# Tuning a minibinder against an LNS2/PITP domain-containing protein

The target, an LNS2/PITP domain-containing protein from Bacillota: MYSVLVFIDGTICDQRNRIQFVDTPYFNSEDNILSDLPTGGSLKCMTELSSKYKLIYIGARPDSYVDITRKWLKKVGFPEGEVYLGENQEERMKIVLELKDKNDFIAGIGDRWDDNELHLAIGCKSIILKEWEPNWDTVRKYI

The starting binder: MSEKEEHQRLKRPVLKALQATVQRLQRLERRRGEDDPETVAVRATALAMLHIFNEYGWDPDEEYVIEASDPAQDAEEEAQ

The two are predicted to dock like this:
């Protein structure tokens, strides 16, 4: 089975409703994280992809947030999948190089140039969508 | 032509070159392996092109797709 790498914040998760809490202890509270919305159309597209591919979620949050990130995915209704978090690009690169050895990636989906670099290291198709407002028809066209 | 439109026009050839280099890298990896000297050189080239593109042209309001090479097409071309 082929795998698809999916970035979280900006790609499938819209955290813009928490922006007013930046610089406060509430920004990363469980209630605020769990109140994040999916980006428009992301849930439907991820559900469609999960019927054909193994989904692996990767994000830029500290790795201590893995459990709350899984809770958010479940709460919104995203398909189950492995969750990996690396706070910086170096950590995320180590993650994807290990995943490359265990998975046959067909594509990566993200919203930043950092994601394209990870996809190059894996050796798969790279789809970079508009942050917060992705066009999921682009994914359907190329996957 | 506005400065933004001029910038968009200029980065298109760089993106095209990056895509061709990535596809060549993927073909080399399949045919010769990751440790082959040409594969190593092309990987370094693709990374350098990616970093140049990111420094001069990445627009967060745009979408980008970098296609992977097609193993079936590569096998057909090799047989010819």
């Amino acid at each position: 089975m082929y795998s698809v790498l999916v970035f979280i914040d900006g790609t499938i998760c819209d955290q813009r409703n928490r922006i007013q809490f930046v610089d406060t202890p509430y920004f990363n509270s469980e209630d605020n994280i769990l109140s994040d919305l999916p980006t428009g159309g992301s849930l439907k597209c991820m559900t469609e992809l999960s019927s054909k591919y193994k989904l692996i979620y990767i994000g830029a949050r500290p790795d201590s947030y893995v459990d709350i990130t899984r809770k958010w995915l479940k709460k919104v209704g995203f398909p189950e999948g492995e969750v990996y978090l690396g706070e910086n690009q170096e950590e995320r690169m180590k993650i994807v190089l290990e995943l490359k050895d265990k998975n046959d990636f067909i594509a990566g989906i993200g919203d930043r140039w950092d994601d394209n670099e990870l996809h190059l290291a894996i050796g798969c198709k790279s789809i970079i969508l508009k942050e917060w407002e992705p066009n999921w028809d682009t994914v359907r066209k190329y996957i | 032509m506005s400065e933004k439109e001029e910038h968009q026009r200029l980065k298109r050839p760089v993106l095209k070159a990056l895509q061709a280099t990535v596809q060549r890298l993927q073909r080399l990896e399949r045919r010769r392996g990751e440790d082959d000297p040409e594969t190593v050189a092309v990987r370094a080239t693709a990374l350098a092109m990616l970093h140049i593109f990111n420094e001069y042209g990445w627009d967060p309001d745009e979408e980008y797709v970098i296609e992977a090479s097609d193993p079936a097409q590569d096998a057909e071309e090799e047989a010819q």

The target site combines a helical face bearing Trp113, Asn116, Glu117 and Leu120 with a strand running from Lys125 to Ile128. The binder lays two helices against that face and pairs a short strand with the target's. Below, residues numbered up to 80 belong to the binder, and higher numbers to the target.

All structures and binding outcomes here come from computation, not measurement. Each mutant is compared with the baseline, the best design so far, and its substitutions are dropped unless it becomes the new baseline.

## The binder's strand and second helix

Problem: Where does the mutant with serine in place of Val65 land relative to the baseline?

Solution: Far below it in predicted binding. Val65, on the strand, rests against the target's Ile127 and Tyr142. The mutant has no reliable pose, perhaps because small, polar serine covers that hydrophobic patch poorly.

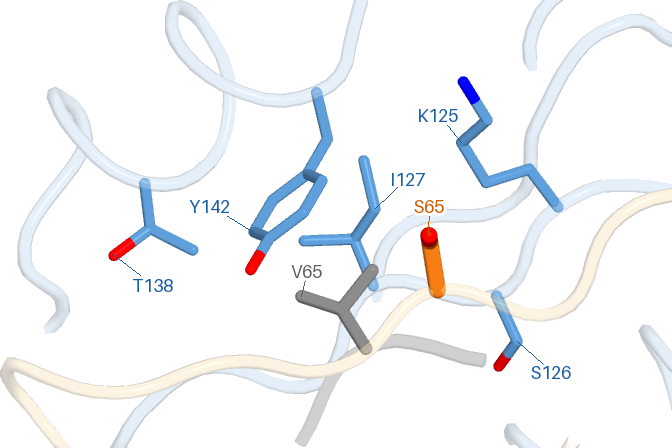
Serine in place of Val65 near Ile127 and Tyr142, with the old side chain gray, the new one orange and target residues blue. Only one of the repeated predictions is pictured each time, with dashes for its possible hydrogen bonds; the discussion ignores those that don't recur across predictions.

Problem: Is lysine in place of Glu67, just past the strand, beneficial, detrimental or neutral?

Solution: Detrimental, the model predicts. Glu67 lies against the target's Tyr142, whereas the mutant cannot be placed confidently. The reversed charge may be unwelcome near the target's Lys125.

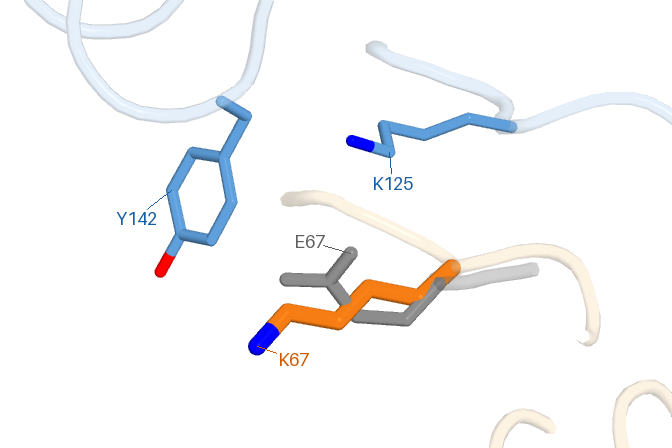
Lysine in place of Glu67, beside Lys125 and Tyr142.

Problem: How would valine in place of Leu47, with arginine in place of Asn54, change the interaction?

Solution: It is expected to weaken it. These second-helix residues originally touch the target's Leu120 and Trp113, respectively. The new pose is uncertain, and neither substitution can be blamed alone.

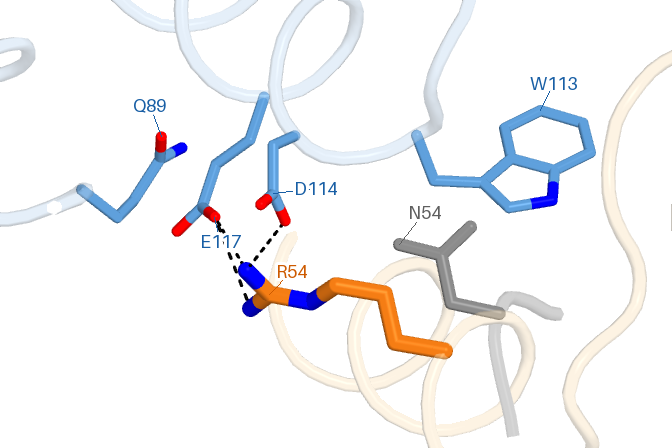
Arginine in place of Asn54, near Trp113, Asp114 and Glu117.

Problem: What do arginine in place of Glu63 and isoleucine in place of Tyr64 together do to affinity?

Solution: They lower predicted affinity sharply. Glu63, just before the strand, hydrogen-bonds to the target's Thr138 and the backbone of Asn135, while Tyr64 pairs with and leans on Ile128. No dependable pose emerges. Arginine cannot accept hydrogen bonds as glutamate does, though losing the ring may also matter.

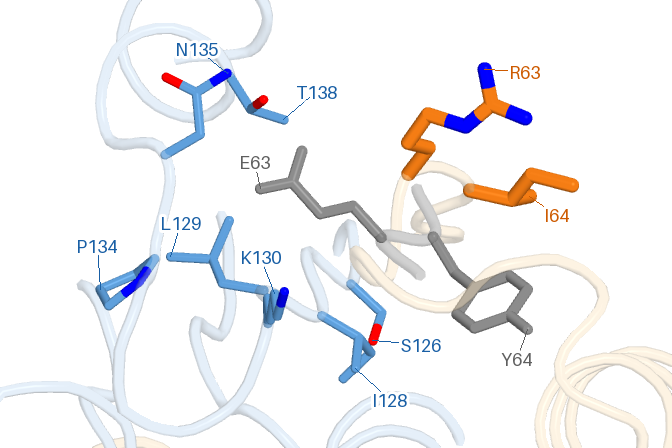
Arginine in place of Glu63 and isoleucine in place of Tyr64, overlaid on the earlier pose near Ile128, Asn135 and Thr138.

Problem: Is phenylalanine in place of Val65 an upgrade for binding?

Solution: No, it is a predicted downgrade. Valine's fit against Ile127 and Tyr142 gives way to an uncertain pose. Since serine also fares poorly, this spot seems to need both nonpolar character and modest size.

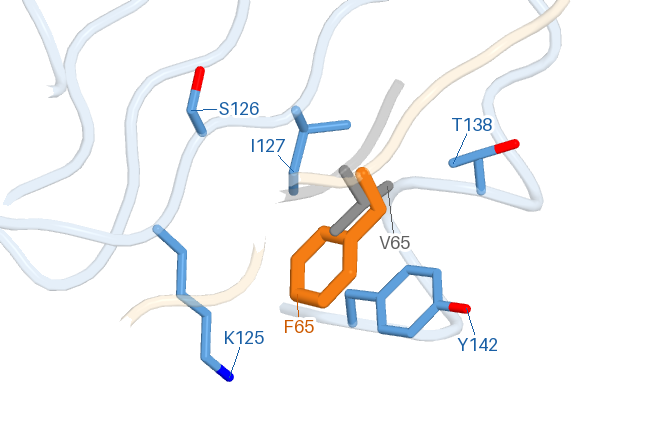
Phenylalanine in place of Val65, beside Ile127 and Tyr142.

Problem: How does leucine in place of Ala46, with valine in place of Tyr64, look for binding?

Solution: Very poor; modelled binding deteriorates greatly. Ala46, on the second helix, touches the target's Leu120, and Tyr64 covers Ile128. With no trustworthy pose, crowding at the first site and lost coverage at the second both remain possible.

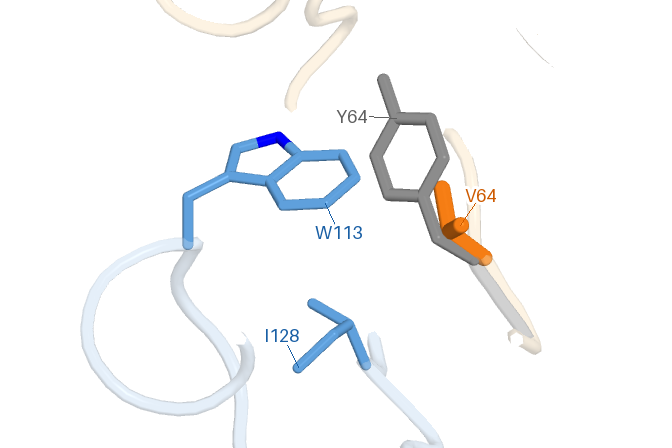
Valine in place of Tyr64, near Trp113 and Ile128.

## The helical face and neighboring loop

Problem: Where does the mutant with methionine in place of Leu50 land?

Solution: Far above the baseline in predicted binding, so it becomes the new baseline. Leu50, on the second helix, touches the target's Asn116 and Glu117. Methionine keeps both, reaches Leu120 and forms a hydrogen bond to Trp113 through its backbone. Elsewhere, Leu18 meets Trp113 and Ala68 meets Cys124. The flexible side chain may help the whole binder settle.

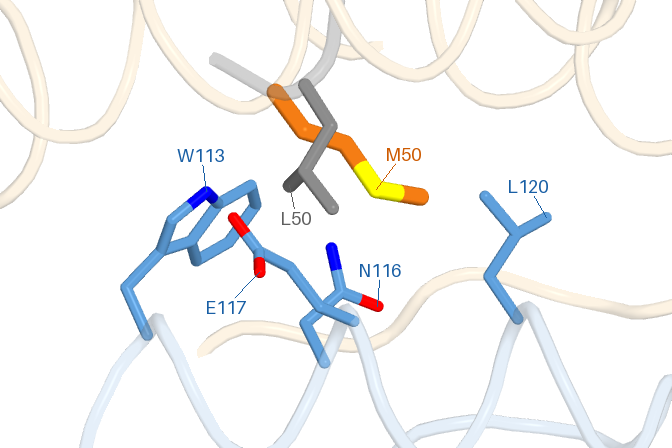
Methionine in place of Leu50, among Trp113, Asn116, Glu117 and Leu120.

Problem: Which label suits glutamine in place of Leu25 with threonine in place of Glu63: beneficial, detrimental or neutral?

Solution: Strongly detrimental, by prediction. Leu25, on the first helix, nestles against the target's Leu120, which glutamine only grazes. Threonine touches Leu129 and Thr138 but lacks glutamate's hydrogen bonds. The links from Leu47 to Leu120, Met50 to Trp113 and His51 to Glu117 also disappear. Either substitution could be responsible.

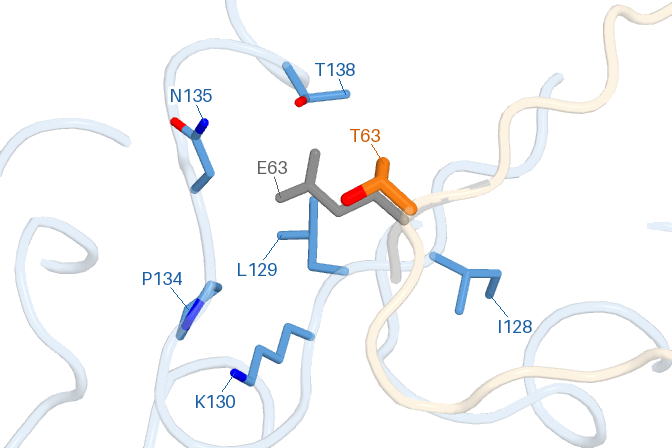
Threonine in place of Glu63, near Leu129, Asn135 and Thr138.

Problem: How would leucine in place of Pro60, with methionine in place of Glu63, change the interaction?

Solution: It would weaken it greatly in the model. Pro60, in the loop before the strand, only brushes the target's Lys130 and Glu131, but may stiffen that loop. Methionine is a poor stand-in for Glu63's hydrogen bonding. The unresolved pose cannot separate these explanations.

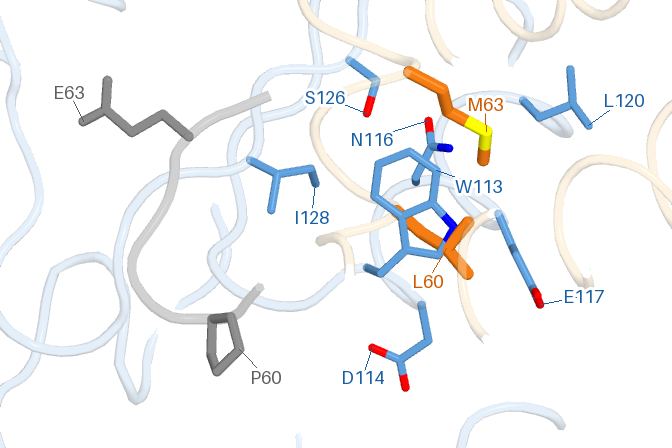
Leucine in place of Pro60 and methionine in place of Glu63, overlaid on the earlier pose with Trp113, Ser126 and Ile128.

Problem: What does asparagine in place of Asp61, in the same loop, do to affinity?

Solution: It lowers computed affinity steeply. Both residues touch the target's Lys130, but asparagine has no charge to attract it. Val65 picks up Lys125, while Met50 and His51 lose their hydrogen bonds to the target, suggesting a wider shift.

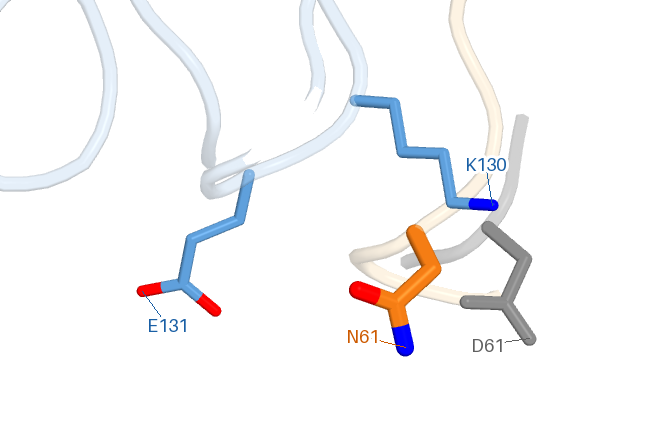
Asparagine in place of Asp61, beside Lys130 and Glu131.

Problem: Is histidine in place of Gln26, on the first helix, an upgrade?

Solution: No, it is a large predicted downgrade. Gln26 only skims the target's Gly123 and Cys124, yet the mutant has no convincing pose. Such light contacts do not explain the loss.

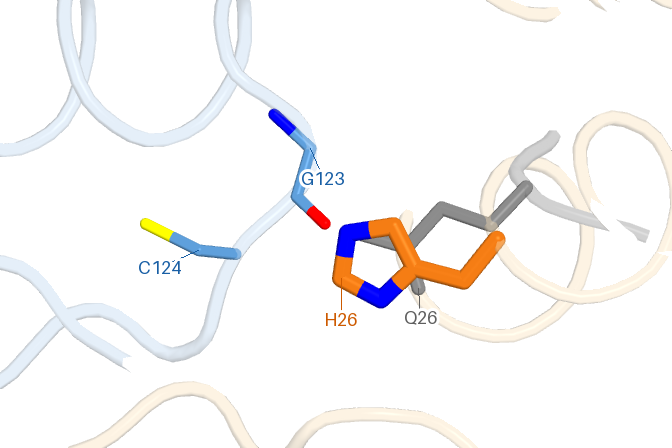
Histidine in place of Gln26, near Gly123 and Cys124.

## Around the target's Trp113

Problem: How does phenylalanine in place of Trp58, in the loop after the second helix, look for binding?

Solution: Promising: predicted binding improves, and this mutant becomes the baseline. Trp58 touches the target's Arg112 and Trp113, while phenylalanine keeps only Trp113. Ala68 also moves from Cys124 to Lys125. The smaller ring may sit more comfortably, although the contacts alone do not show why.

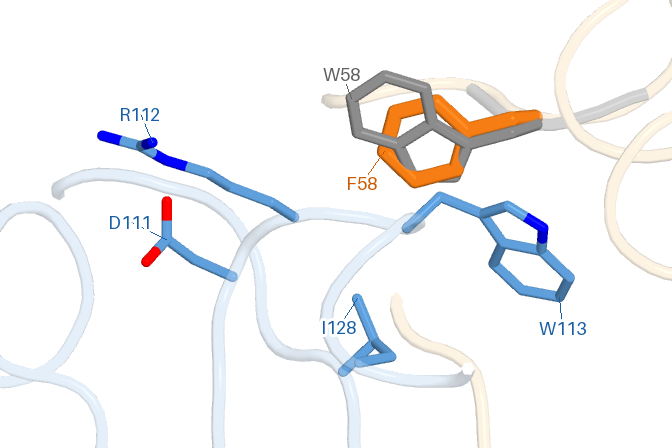
Phenylalanine in place of Trp58, near Arg112 and Trp113.

Problem: Where does the mutant with leucine in place of Met50 and lysine in place of Asn54 land?

Solution: Above the baseline in predicted binding, and both substitutions carry forward. Leucine gives up the target's Leu120 and rests on Trp113, retaining Asn116, Glu117 and the backbone hydrogen bond. Lysine keeps asparagine's contact with Trp113 and adds a salt bridge to Asp114. That bridge is a plausible contributor, but neither substitution is isolated. Evidently the backbone bond does not require methionine.

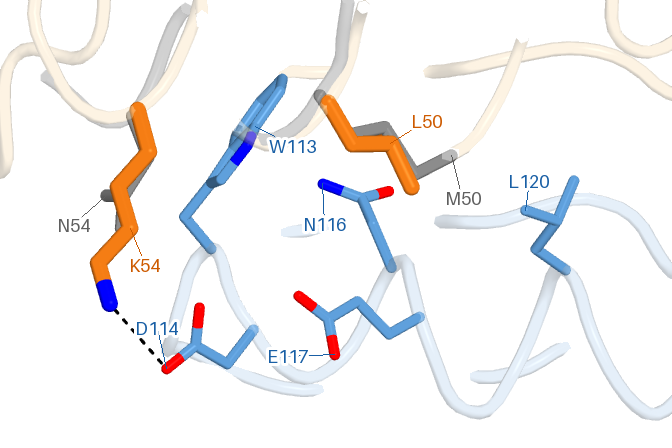
Leucine in place of Met50 and lysine in place of Asn54, near Trp113, Asp114 and Leu120.

## The strand and the loop before it

Problem: On this baseline, is phenylalanine in place of Val65 beneficial, detrimental or neutral?

Solution: Strongly detrimental in the prediction. Valine still sits against Ile127 and Tyr142, and the ring again leaves the pose in doubt. The changes elsewhere apparently make no extra room here.

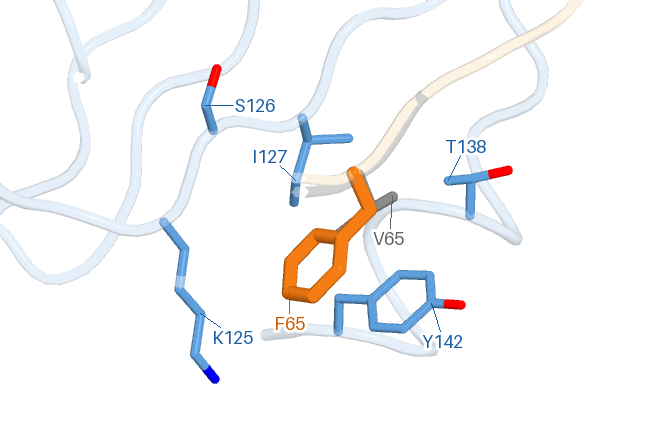
Phenylalanine in place of Val65, near Ile127, Thr138 and Tyr142.

Problem: How would asparagine in place of Asp61 change the interaction now?

Solution: It is predicted to weaken it markedly. Asp61 now forms a salt bridge with the target's Lys130, which asparagine merely touches. Tyr64 gains a hydrogen bond to Asn116, but Leu18 and Leu50 lose links to Trp113, and His51 to Glu117. Two baselines thus suggest that this negative charge helps position the binder.

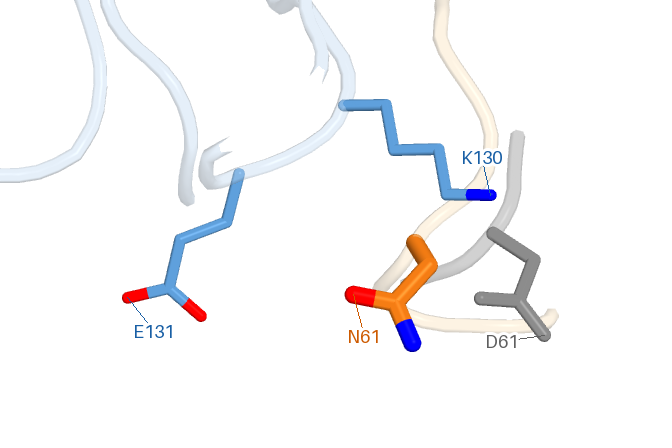
Asparagine in place of Asp61, next to Lys130 and Glu131.

## The second helix and the outlying loops

Problem: What does tryptophan in place of Leu50 do to affinity?

Solution: It lowers predicted affinity. Tryptophan keeps leucine's contacts and adds hydrogen bonds to the target's Asn116 and the backbone of Trp113. However, Leu25 and Ala46 leave Leu120, and His51 loses Glu117. Despite some gains elsewhere, the bulky ring may pry the helices away in a space that suits leucine or methionine.

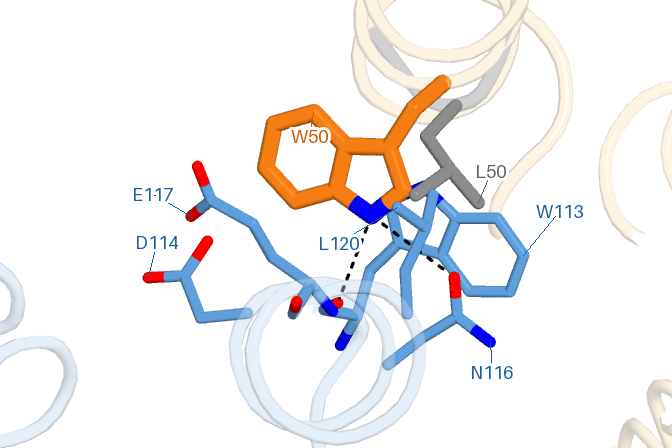
Tryptophan in place of Leu50, among Trp113, Asn116, Glu117 and Leu120.

Problem: Is glutamate in place of Asp35, between the helices, an upgrade?

Solution: No, it is a sideways move in predicted binding, and the baseline stays. Neither residue touches the target consistently, and the charge is unchanged.

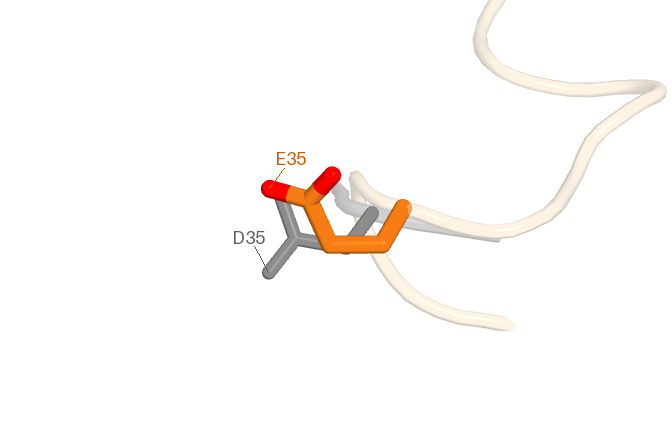
Glutamate in place of Asp35, with no target residue close enough to draw.

Problem: How does valine in place of His51, on the second helix, look for binding?

Solution: Unremarkable, with modelled binding about the same, so histidine stays. Valine loses the hydrogen bond to the target's Glu117, and Lys54 packs less against Asp114. The bond seems dispensable, so its loss in earlier mutants is probably more symptom than cause.

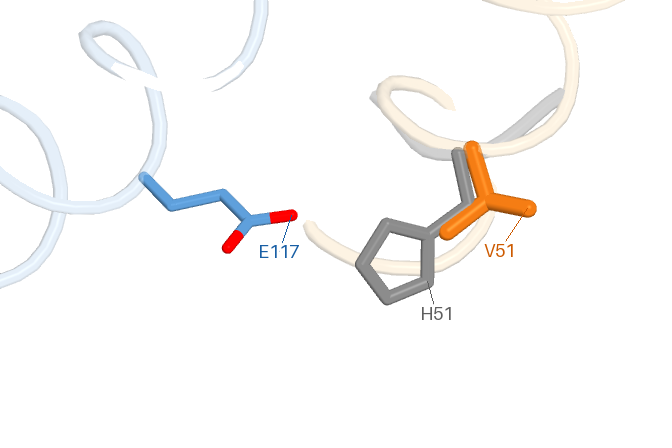
Valine in place of His51, beside Glu117.

Problem: Where does the mutant with tryptophan in place of Glu67 land?

Solution: Far below the baseline in predicted binding. Glu67 now forms a salt bridge with the target's Lys125 while lying against Tyr142, and the mutant finds no secure pose. Like lysine, tryptophan removes the negative charge, which may explain both results.

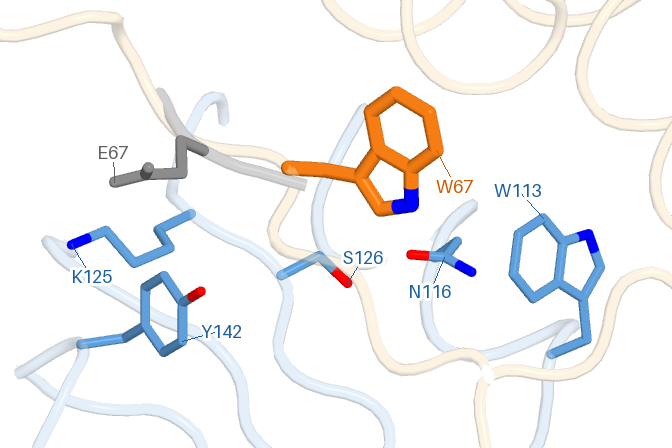
Tryptophan in place of Glu67, overlaid on the earlier pose near Lys125 and Tyr142.

## What the target asks of a binder

The best design has lysine in place of Asn54 and phenylalanine in place of Trp58, with position 50 back to leucine. Its interface is confidently modelled, and its predicted binding is far better than the starting binder's.

Its sequence: MSEKEEHQRLKRPVLKALQATVQRLQRLERRRGEDDPETVAVRATALAMLHIFKEYGFDPDEEYVIEASDPAQDAEEEAQ

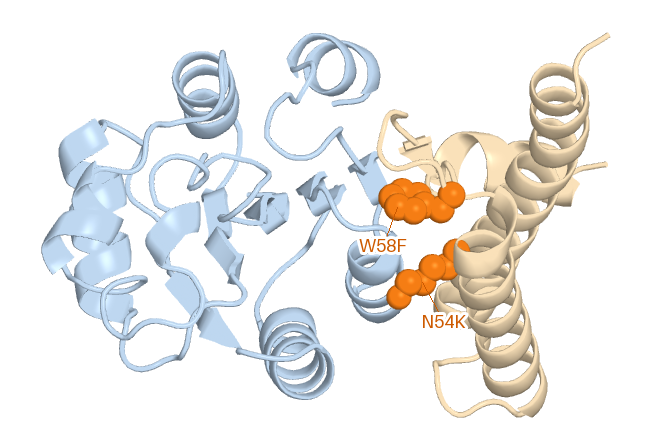
The final complex, with the target pale blue, the binder pale orange and side chains that differ from the start as orange spheres.

On the helical face, the predictions favor nonpolar cover for the target's Trp113, supplied by binder Leu18, Leu50, Phe53, Phe58 and Tyr64, and for Leu120, supplied by Val22, Leu25 and Ala46. Position 50 suits leucine or methionine, and position 58 prefers phenylalanine to tryptophan. Lys54 complements the target's Asp114, though its benefit is seen only alongside another substitution.

Along the strand, they favor backbone pairing of Tyr64 and Ile66 with the target's Ile128 and Ser126, compact Val65 against Ile127 and Tyr142, and acidic residues at 61 and 67 facing Lys130 and Lys125. Glu63, bonded to Asn135 and Thr138, and the Tyr64 ring look worth keeping, although neither is tested alone. Positions 35 and 51 tolerate the substitutions tried.

The predictions argue against large rings at 50 and 65, serine at 65, histidine at 26, and removing the negative charge from 61 or 67.